Researcher: How does an antibody grip a surface that mixes glycines, which offer only backbone, with acidic and hydrophobic side chains? That is the problem at this largely helical site on a nuclear transport factor 2 family protein from Frankiaceae.

The target is: MAVFHSAATAAAGTGTDQLVHRLLAAVGGGNWDELSEILHPEFTITEPRSLPWGGVHIGIGSYITLMTAIVGMFDLDFRTEWLLRQGDRMILRATVTFTDRATGNNVAMPTVELFTISGGLLRASEVYFADTAALLALLPSAG

The starting antibody Fv is: VH: EVQLVESGGGLVQPGKSLKLSCEASGFSFSNFYFHWVRQAPGRGLESVAYINGYGSSTKYADAVKGRFTVSRDNAKNLLFLQMNILKSEDTAMYYCARKFQFVAYWGQGTMVTVSS VL: DIQMTQSPSSLPASLGDRVTINCQASQDIHYLLNWYQQKPGKAPKLLIYYGNILADGVPSRFSGSGSGRDSSFTISSLESEDIGSYYCQQSLSSIYTFGPGTKLEIK

In silico complex, binder last:
């Protein structure tokens, strides 16, 4: 990921309202050891099943493996548009641009990420890309 | 193009202070985190300090805690390392490095020699 | 701090040889390990990040493998321009730590 958010969004305070901002800042900055203060040990992220990395990934270690695999294939430009909270749930709306490192081809699309909070930490995330077919078309062949 | 240029090194006596600068260009400075990394003559690389985009989080290697302070001026695209109570073991080439997940850019370094 | 070790510390080799450098971490660092090349008098150059991903412009004869606590770096066929020092580096912690280095020399 070349740039994740402006540092202004990453300067969020404490408390559970700021967990998603803190996650985005930690991932964007490559500060992986901070994740234990943000993610539940059994944190799960669900990615669209049609993607090569699709399905359910459990635990902080699996999350790190997932994120590093994705940034190995693409430059990501991730633009937060808004974040809403209702109780123990949060909704992140963003626009993501995937740029294939090998070809320079790109695709941009809306994305939504649904988070659940438990025990003061992010417990779960479900990821929705607006156009998984367009993203699949960008992926490199087996070679 | 990404450029990082360190300055401020030199010869200094033990117990004295020195302030290093790193001038950055070719990218949106405030969006990036930085490291100071040093290398003693004939030795390996050693991370010294880390700072996030707004300077709200800083971290230090054990060997320099309490003596060194990293800071940044985002309006001027400058990164600093204030080095106090210098010791002979602080003698090294000091590099600024842009922290990123898959590409790291390094300056050419500035030499600090701590000697009586 | 996460401690990193490397072996061997010095590696004499002949042109065309396959060379391998090993790196060990004091704890599980997953795939968060990078490899750098340093020529005398120059800043380090990133070769491989996240264990096995080649940095832009790096020749395909370089590769990395491993995860967890144990990783390795390989040059499939040594060329004269590959002389220099090689460092592994963990990027799990906000404070990076580097291996002590391996000096690669042509016999």
């Amino acid at each position: 990921m070349a740039v994740f958010h402006s540092a202004a969004t990453a300067a969020a305070g404490t408390g559970t309202d700021q967990l998603v901002h803190r996650l985005l800042a930690a991932v964007g900055g490559g500060n992986w050891d901070e994740l234990s203060e943000i993610l539940h040990p059994e944190f799960t992220i669900t990615e669209p099943r049609s993607l090569p990395w699709g399905g359910v990934h459990i635990g902080i270690g699996s999350y790190i493996t997932l994120m590093t695999a994705i940034v190995g294939m693409f430059d990501l430009d991730f633009r937060t548009e808004w974040l809403l909270r209702q109780g123990d749930r949060m909704i992140l709306r963003a626009t993501v641009t995937f740029t294939d490192r090998a070809t320079g081809n790109n695709v941009a699309m809306p994305t939504v990420e649904l988070f659940t909070i438990s025990g003061g930490l992010l417990r779960a995330s479900e990821v929705y890309f607006a156009d998984t077919a367009a993203l699949l078309a960008l992926l490199p062949s087996a070679g | 193009e990404v450029q990082l240029v360190e300055s401020g090194g030199g010869l200094v006596q033990p117990g004295k202070s020195l302030k290093l600068s790193c001038e950055a260009s070719g990218f949106s400075f405030s969006n990036f985190y930085f490291h100071w990394v040093r290398q003693a003559p004939g030795r390996g690389l050693e991370s010294v300090a880390y700072i996030n985009g707004y300077g709200s989080s800083t971290k230090y290697a054990d060997a320099v805690k309490g003596r060194f302070t990293v800071s940044r001026d985002n309006a001027k695209n400058l990164l600093f390392l204030q080095m106090n109570i210098l010791k002979s073991e602080d003698t090294a080439m000091y590099y600024c490095a842009r922290k990123f997940q898959f590409v790291a850019y390094w300056g050419q370094g500035t030499m600090v020699t701590v000697s009586s | 701090d996460i401690q990193m070790t490397q072996s061997p510390s010095s590696l004499p080799a002949s042109l065309g040889d396959r060379v391998t450098i090993n790196c060990q971490a004091s704890q599980d660092i997953h795939y968060l390990l990078n490899w750098y090349q340093q020529k005398p008098g120059k800043a380090p150059k990133l070769l491989i990040y996240y264990g096995n991903i080649l940095a832009d412009g790096v020749p395909s004869r370089f590769s990395g493998s491993g995860s967890g606590r144990d990783s390795s770096f390989t040059i499939s066929s040594l060329e004269s321009e590959d002389i220099g020092s090689y460092y592994c580096q963990q990027s799990l912690s906000s404070i990076y730590t580097f291996g002590p280095g391996t000096k690669l020399e042509i016999k």

Modeller: All structures and binding changes here are computed, and none is confirmed by measurement. Numbering runs sequentially along each chain, without an antibody scheme. Binder residues carry VH or VL; all others are the target's.

Researcher: VL I53, in CDR-L2, only grazes G72. Which is predicted to bind more tightly, the VL I53N variant or the start?

Modeller: The variant, by a wide margin, so it becomes the best design so far. The asparagine rests against G72, and VL Y49 gains a hydrogen bond to that glycine's backbone. VH K99 also gains a bond to the G29 backbone and contact with G30. A compact polar side chain probably suits this exposed backbone better than a branched hydrocarbon.

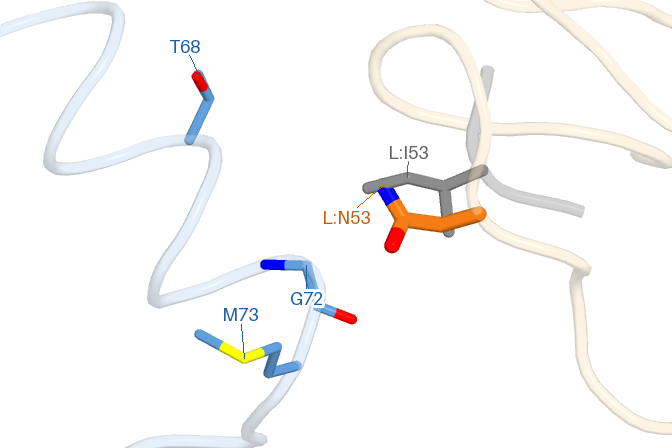
VL I53N beside T68, G72 and M73, with the old side chain gray, the new one orange and target residues blue. Throughout, dashed lines are the polar contacts of just the one model drawn; a bond that most other predictions lack is treated as absent in the text.

Researcher: VH F100 lies against M1 and G28, and VL N53 against G72. Tell me if VH F100Y + VL N53T compromises binding.

Modeller: Yes, predicted binding suffers badly, and neither edit stays. The tyrosine meets A2 and G28, while the threonine hardly reaches G72. VL Y49 trades its G72 contacts for a hydrogen bond to R101, and VL Y50 loses one to W32. Disturbing these VL contacts may explain the loss, though either edit could be responsible.

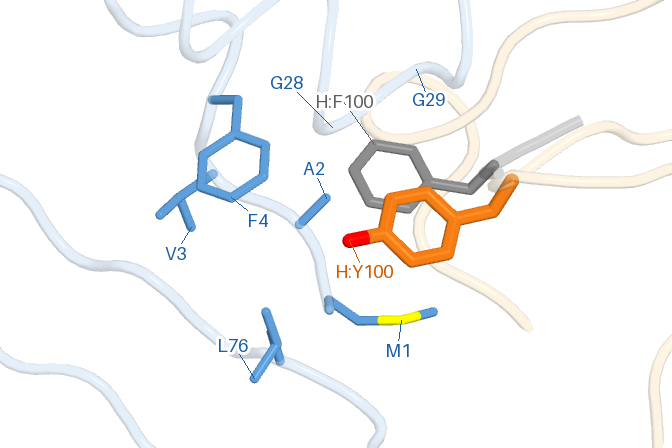
VH F100Y near M1, A2, G28 and G29.

Researcher: VH S56 has no stable target contact, and VL Y31 leans on T65. True or false: VH S56F + VL Y31F would favor binding.

Modeller: False; it is predicted to disfavor binding, so both are dropped. VH F56 just brushes A11, VL F31 keeps the T65 contact, and VH S57 gains a hydrogen bond to E34. These contacts don't explain the decline.

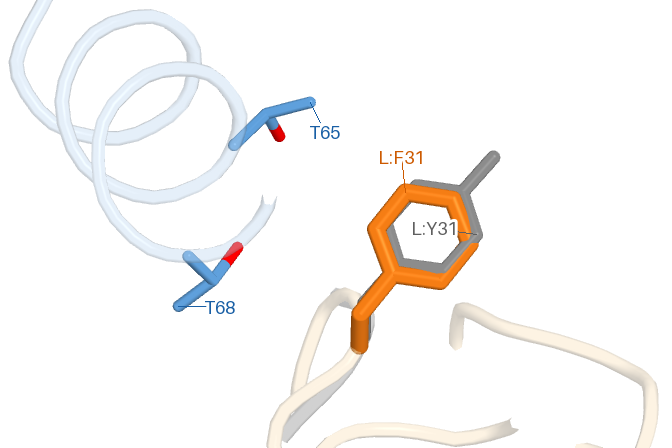
VL Y31F beside T65 and T68.

Researcher: VL Y49, a framework residue, touches G72 and bonds to its backbone, while VL S94 hydrogen-bonds to D33 through backbone and side chain. Is VL Y49T + VL S94P beneficial, detrimental or neutral?

Modeller: Detrimental in the prediction, and not kept. The threonine has no lasting contact, and proline, lacking both hydroxyl and backbone NH, merely sits against D33. The pose shifts: VH Y33 leaves A25 and G29 for E34, and VH Y50 loses its bond to N31. Both edits remove hydrogen bonds, so either may contribute.

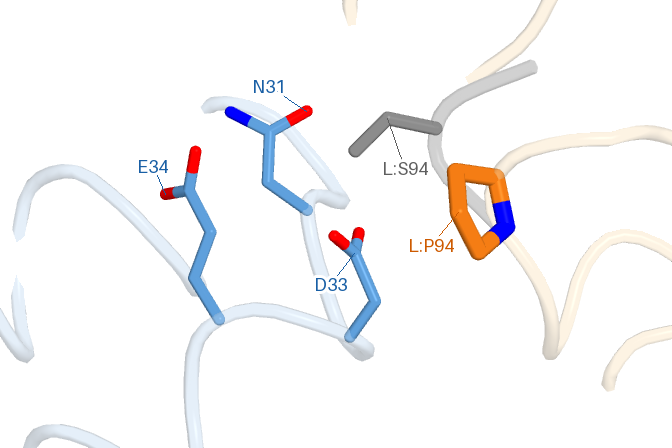
VL S94P near N31, D33 and E34.

Researcher: VH N31 skims H5, and VH R98 makes no consistent target contact. What's the likely effect of VH N31D + VH R98Y?

Modeller: Likely a large loss in predicted binding, so the pair is discarded. No reliable pose emerges to explain it. The arginine might support the base of CDR-H3, but that is conjecture.

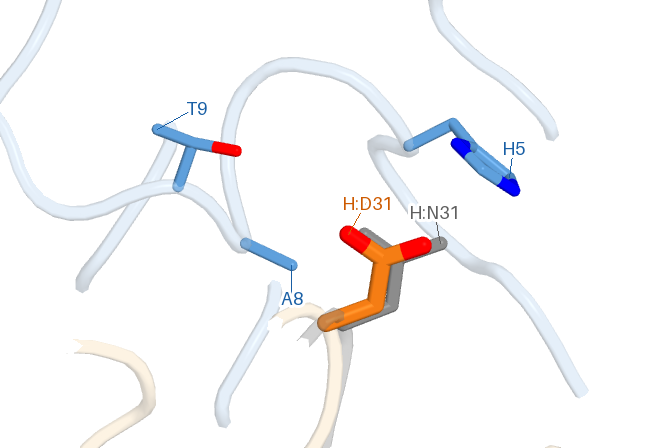
VH N31D, laid onto the earlier design's pose, near H5, A8 and T9.

Researcher: VH Y50 hydrogen-bonds to the target's N31, and VL Y31 contacts T65. Is VH Y50G + VL Y31I a better binder than the best design so far?

Modeller: No, it is modelled as a poorer one and set aside. The glycine loses touch with the target, and the isoleucine meets T68. VH Y33 picks up a bond to N31 but gives up A25 and G29, and VL H30 loses I64. Removing the rings plausibly unsettles their neighbors.

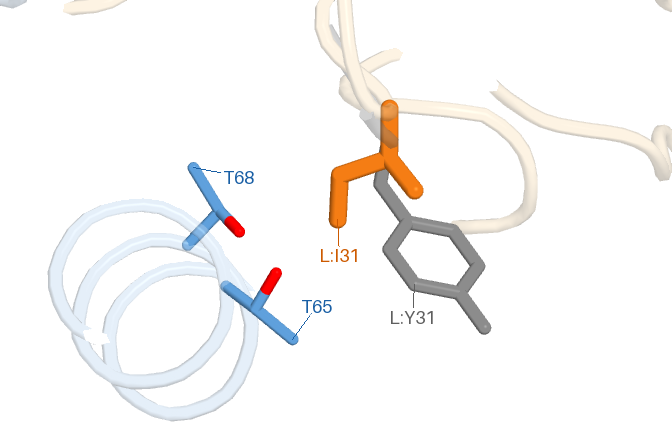
VL Y31I beside T65 and T68.

Researcher: VH S57 lightly touches E34, and VL N53 rests on G72. Compare VH S57G + VL N53T with the best design so far: which binds more tightly?

Modeller: The best design so far, by a large predicted margin, so it stands. The glycine makes no steady contact, and the threonine only grazes G72. VH K59 gains a salt bridge to D33, but VL Y49 again loses G72 and VL Y50 its bond to W32. That repetition casts suspicion on the threonine.

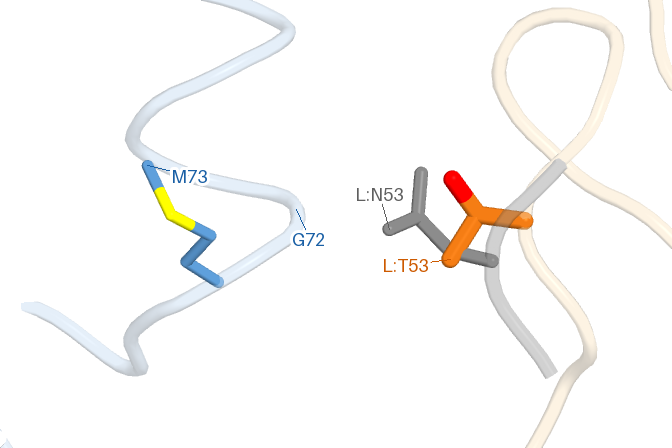
VL N53T beside G72 and M73.

Researcher: VL L92 lies against W32 and shares a backbone-to-backbone hydrogen bond with D33. Does VL L92D compromise binding?

Modeller: Yes, computed binding falls sharply, and leucine stays. The variant cannot be placed with confidence. Presumably a carboxylate is a poor partner for the tryptophan ring and is repelled by D33.

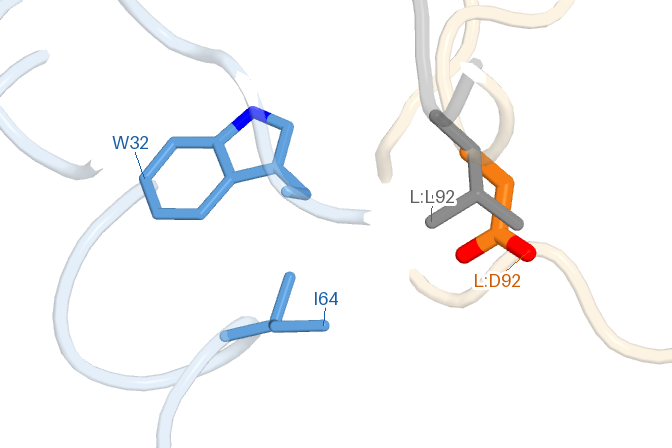
VL L92D near W32 and I64.

Researcher: Return to VL N53, nestled against G72. True or false: VL N53T alone would favor binding.

Modeller: False; it is expected to disfavor binding strongly, so asparagine remains. The threonine holds no stable contact, VL Y49 lets go of G72, and VH Q101 loses V71. This edit alone is therefore enough for a large loss. Threonine and isoleucine both branch at the beta carbon, which suggests that shape matters here and polarity is not enough.

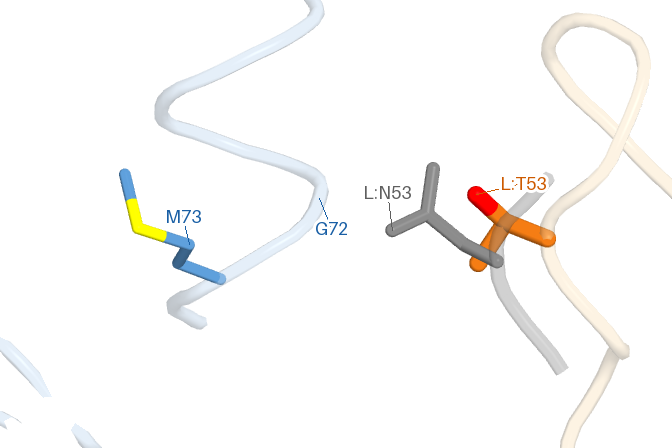
VL N53T with G72 and M73.

Researcher: VH S30 has no regular partner on the target, while VL Y49 holds G72. Choose a label for VH S30V + VL Y49T: beneficial, detrimental or neutral.

Modeller: Detrimental, as modelled, and neither is carried forward. The valine finds no partner either, and the threonine just brushes A2. The pose shifts, costing VH Y33 its A25 and G29 contacts and VH Y50 its N31 bond. Both variants containing VL Y49T share these losses, so that tyrosine probably steadies the pose, although the edit is not isolated.

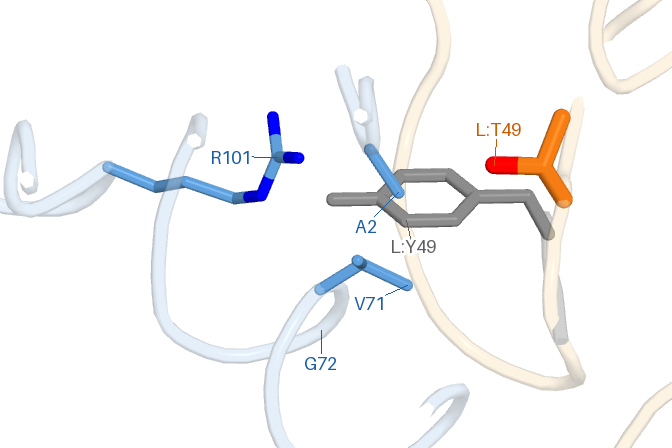
VL Y49T among A2, V71, G72 and R101.

Researcher: VH Q101 hydrogen-bonds to the V27 and G28 backbone and touches V71. VL Y50 bonds to W32 and covers T68 and V71. What's the likely effect of VH Q101T + VL Y50H?

Modeller: A steep predicted loss, so both original residues stay. There is no trustworthy pose. The shorter side chains may fail to reach their partners, but the blame cannot be divided.

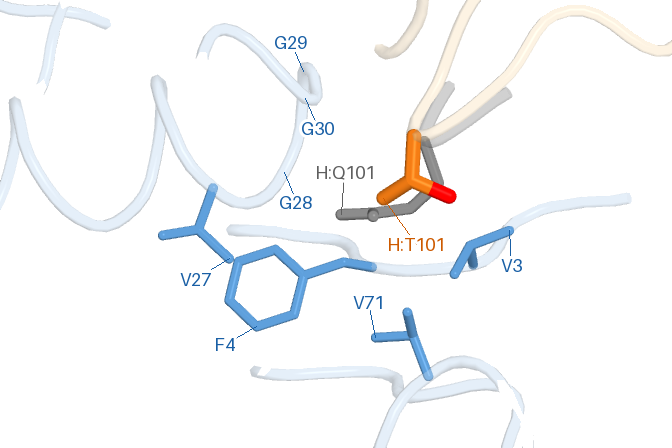
VH Q101T near V27, G28, G29 and V71.

Researcher: VH S57 scarcely reaches E34, and VL H30 sits against G61 and I64. Is VH S57R + VL H30Y a better binder than the best design so far?

Modeller: Yes, it is predicted to be better, and both edits carry forward. The arginine lies along E34 and forms salt bridges with E34 and E37. The tyrosine keeps the G61 and I64 contacts, while VH K99 loses its bond to G29. Charge pairing with the acidic helix is a plausible reason, though the larger ring may also help.

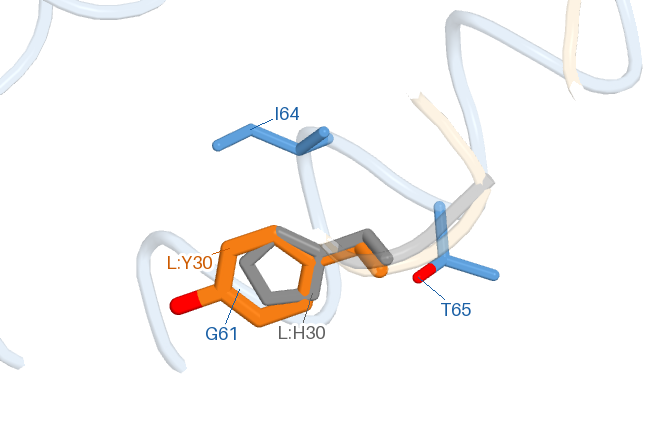
VL H30Y beside G61, I64 and T65.

Researcher: VH K99 touches G30 and hydrogen-bonds to its backbone and to N31. VL L32 contacts W32, I64 and T68. Which binds more tightly, VH K99Q + VL L32V or the best design so far?

Modeller: The variant is predicted to, and it takes over. The glutamine bonds to the backbone of G29 and G30, the valine only skims the leucine's former partners, and VH F100 gains contact with A2. A neutral amide may be cheaper to bury against glycines than a charged amine, but neither edit can take sole credit.

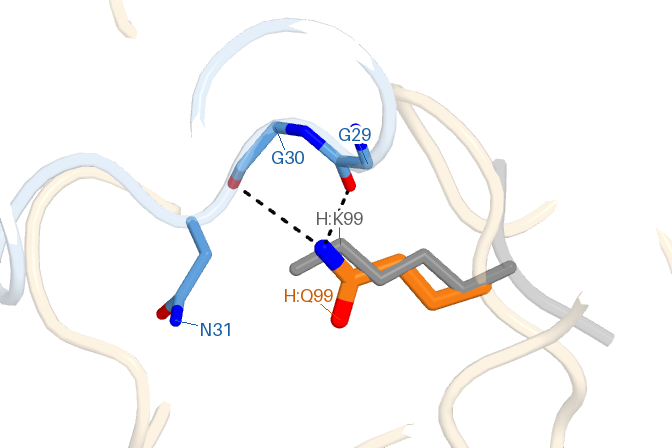
VH K99Q beside G29, G30 and N31.

Researcher: VH Y33 bonds to the A25 backbone and lies over G29 and N31. Tell me if VH Y33R compromises binding.

Modeller: Yes, predicted binding weakens, and tyrosine stays. The arginine touches G29 and bonds to N31, but the A25 bond is gone. VH F100 also loses A2, and VH F102 loses R101. The rigid ring probably positions its hydroxyl and supports CDR-H3 in a way that flexible arginine cannot.

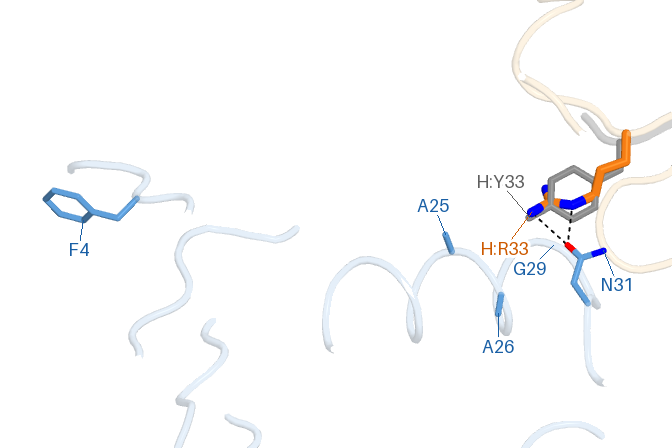
VH Y33R near A25, G29 and N31.

Researcher: Which design is best overall?

Modeller: The one carrying VH S57R + VH K99Q + VL H30Y + VL L32V + VL I53N, which is predicted to bind far better than the start.

Its sequence is: VH: EVQLVESGGGLVQPGKSLKLSCEASGFSFSNFYFHWVRQAPGRGLESVAYINGYGSRTKYADAVKGRFTVSRDNAKNLLFLQMNILKSEDTAMYYCARQFQFVAYWGQGTMVTVSS VL: DIQMTQSPSSLPASLGDRVTINCQASQDIYYVLNWYQQKPGKAPKLLIYYGNNLADGVPSRFSGSGSGRDSSFTISSLESEDIGSYYCQQSLSSIYTFGPGTKLEIK

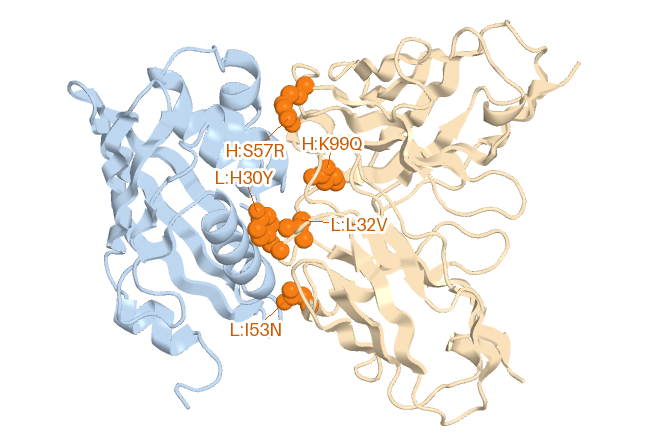
The whole final complex, with the target pale blue, the binder pale orange and side chains that differ from the start as orange spheres.

Researcher: What does this target want from a binder?

Modeller: The predictions favor neutral amides against exposed backbone: asparagine at VL 53 beside G72, the clearest single gain, and glutamines at VH 99 and VH 101 along V27 to G30. They favor tyrosines that both pack and hydrogen-bond at VH 33, VH 50, VL 49 and VL 50, with others at VL 30 and VL 31 over G61, I64 and T65.

At the acidic helix, they favor arginine at VH 57, which pairs with D33 and E37 in the final model, serine at VL 94 bonding to D33, and leucine at VL 92. Apart from VL 53, VL 92 and VH 33, these preferences rest on paired edits and modelled contacts.

They argue against beta-branched residues at VL 53, aspartate at VL 92, arginine at VH 33 and, less certainly, shortening the side chains that reach the target's backbone.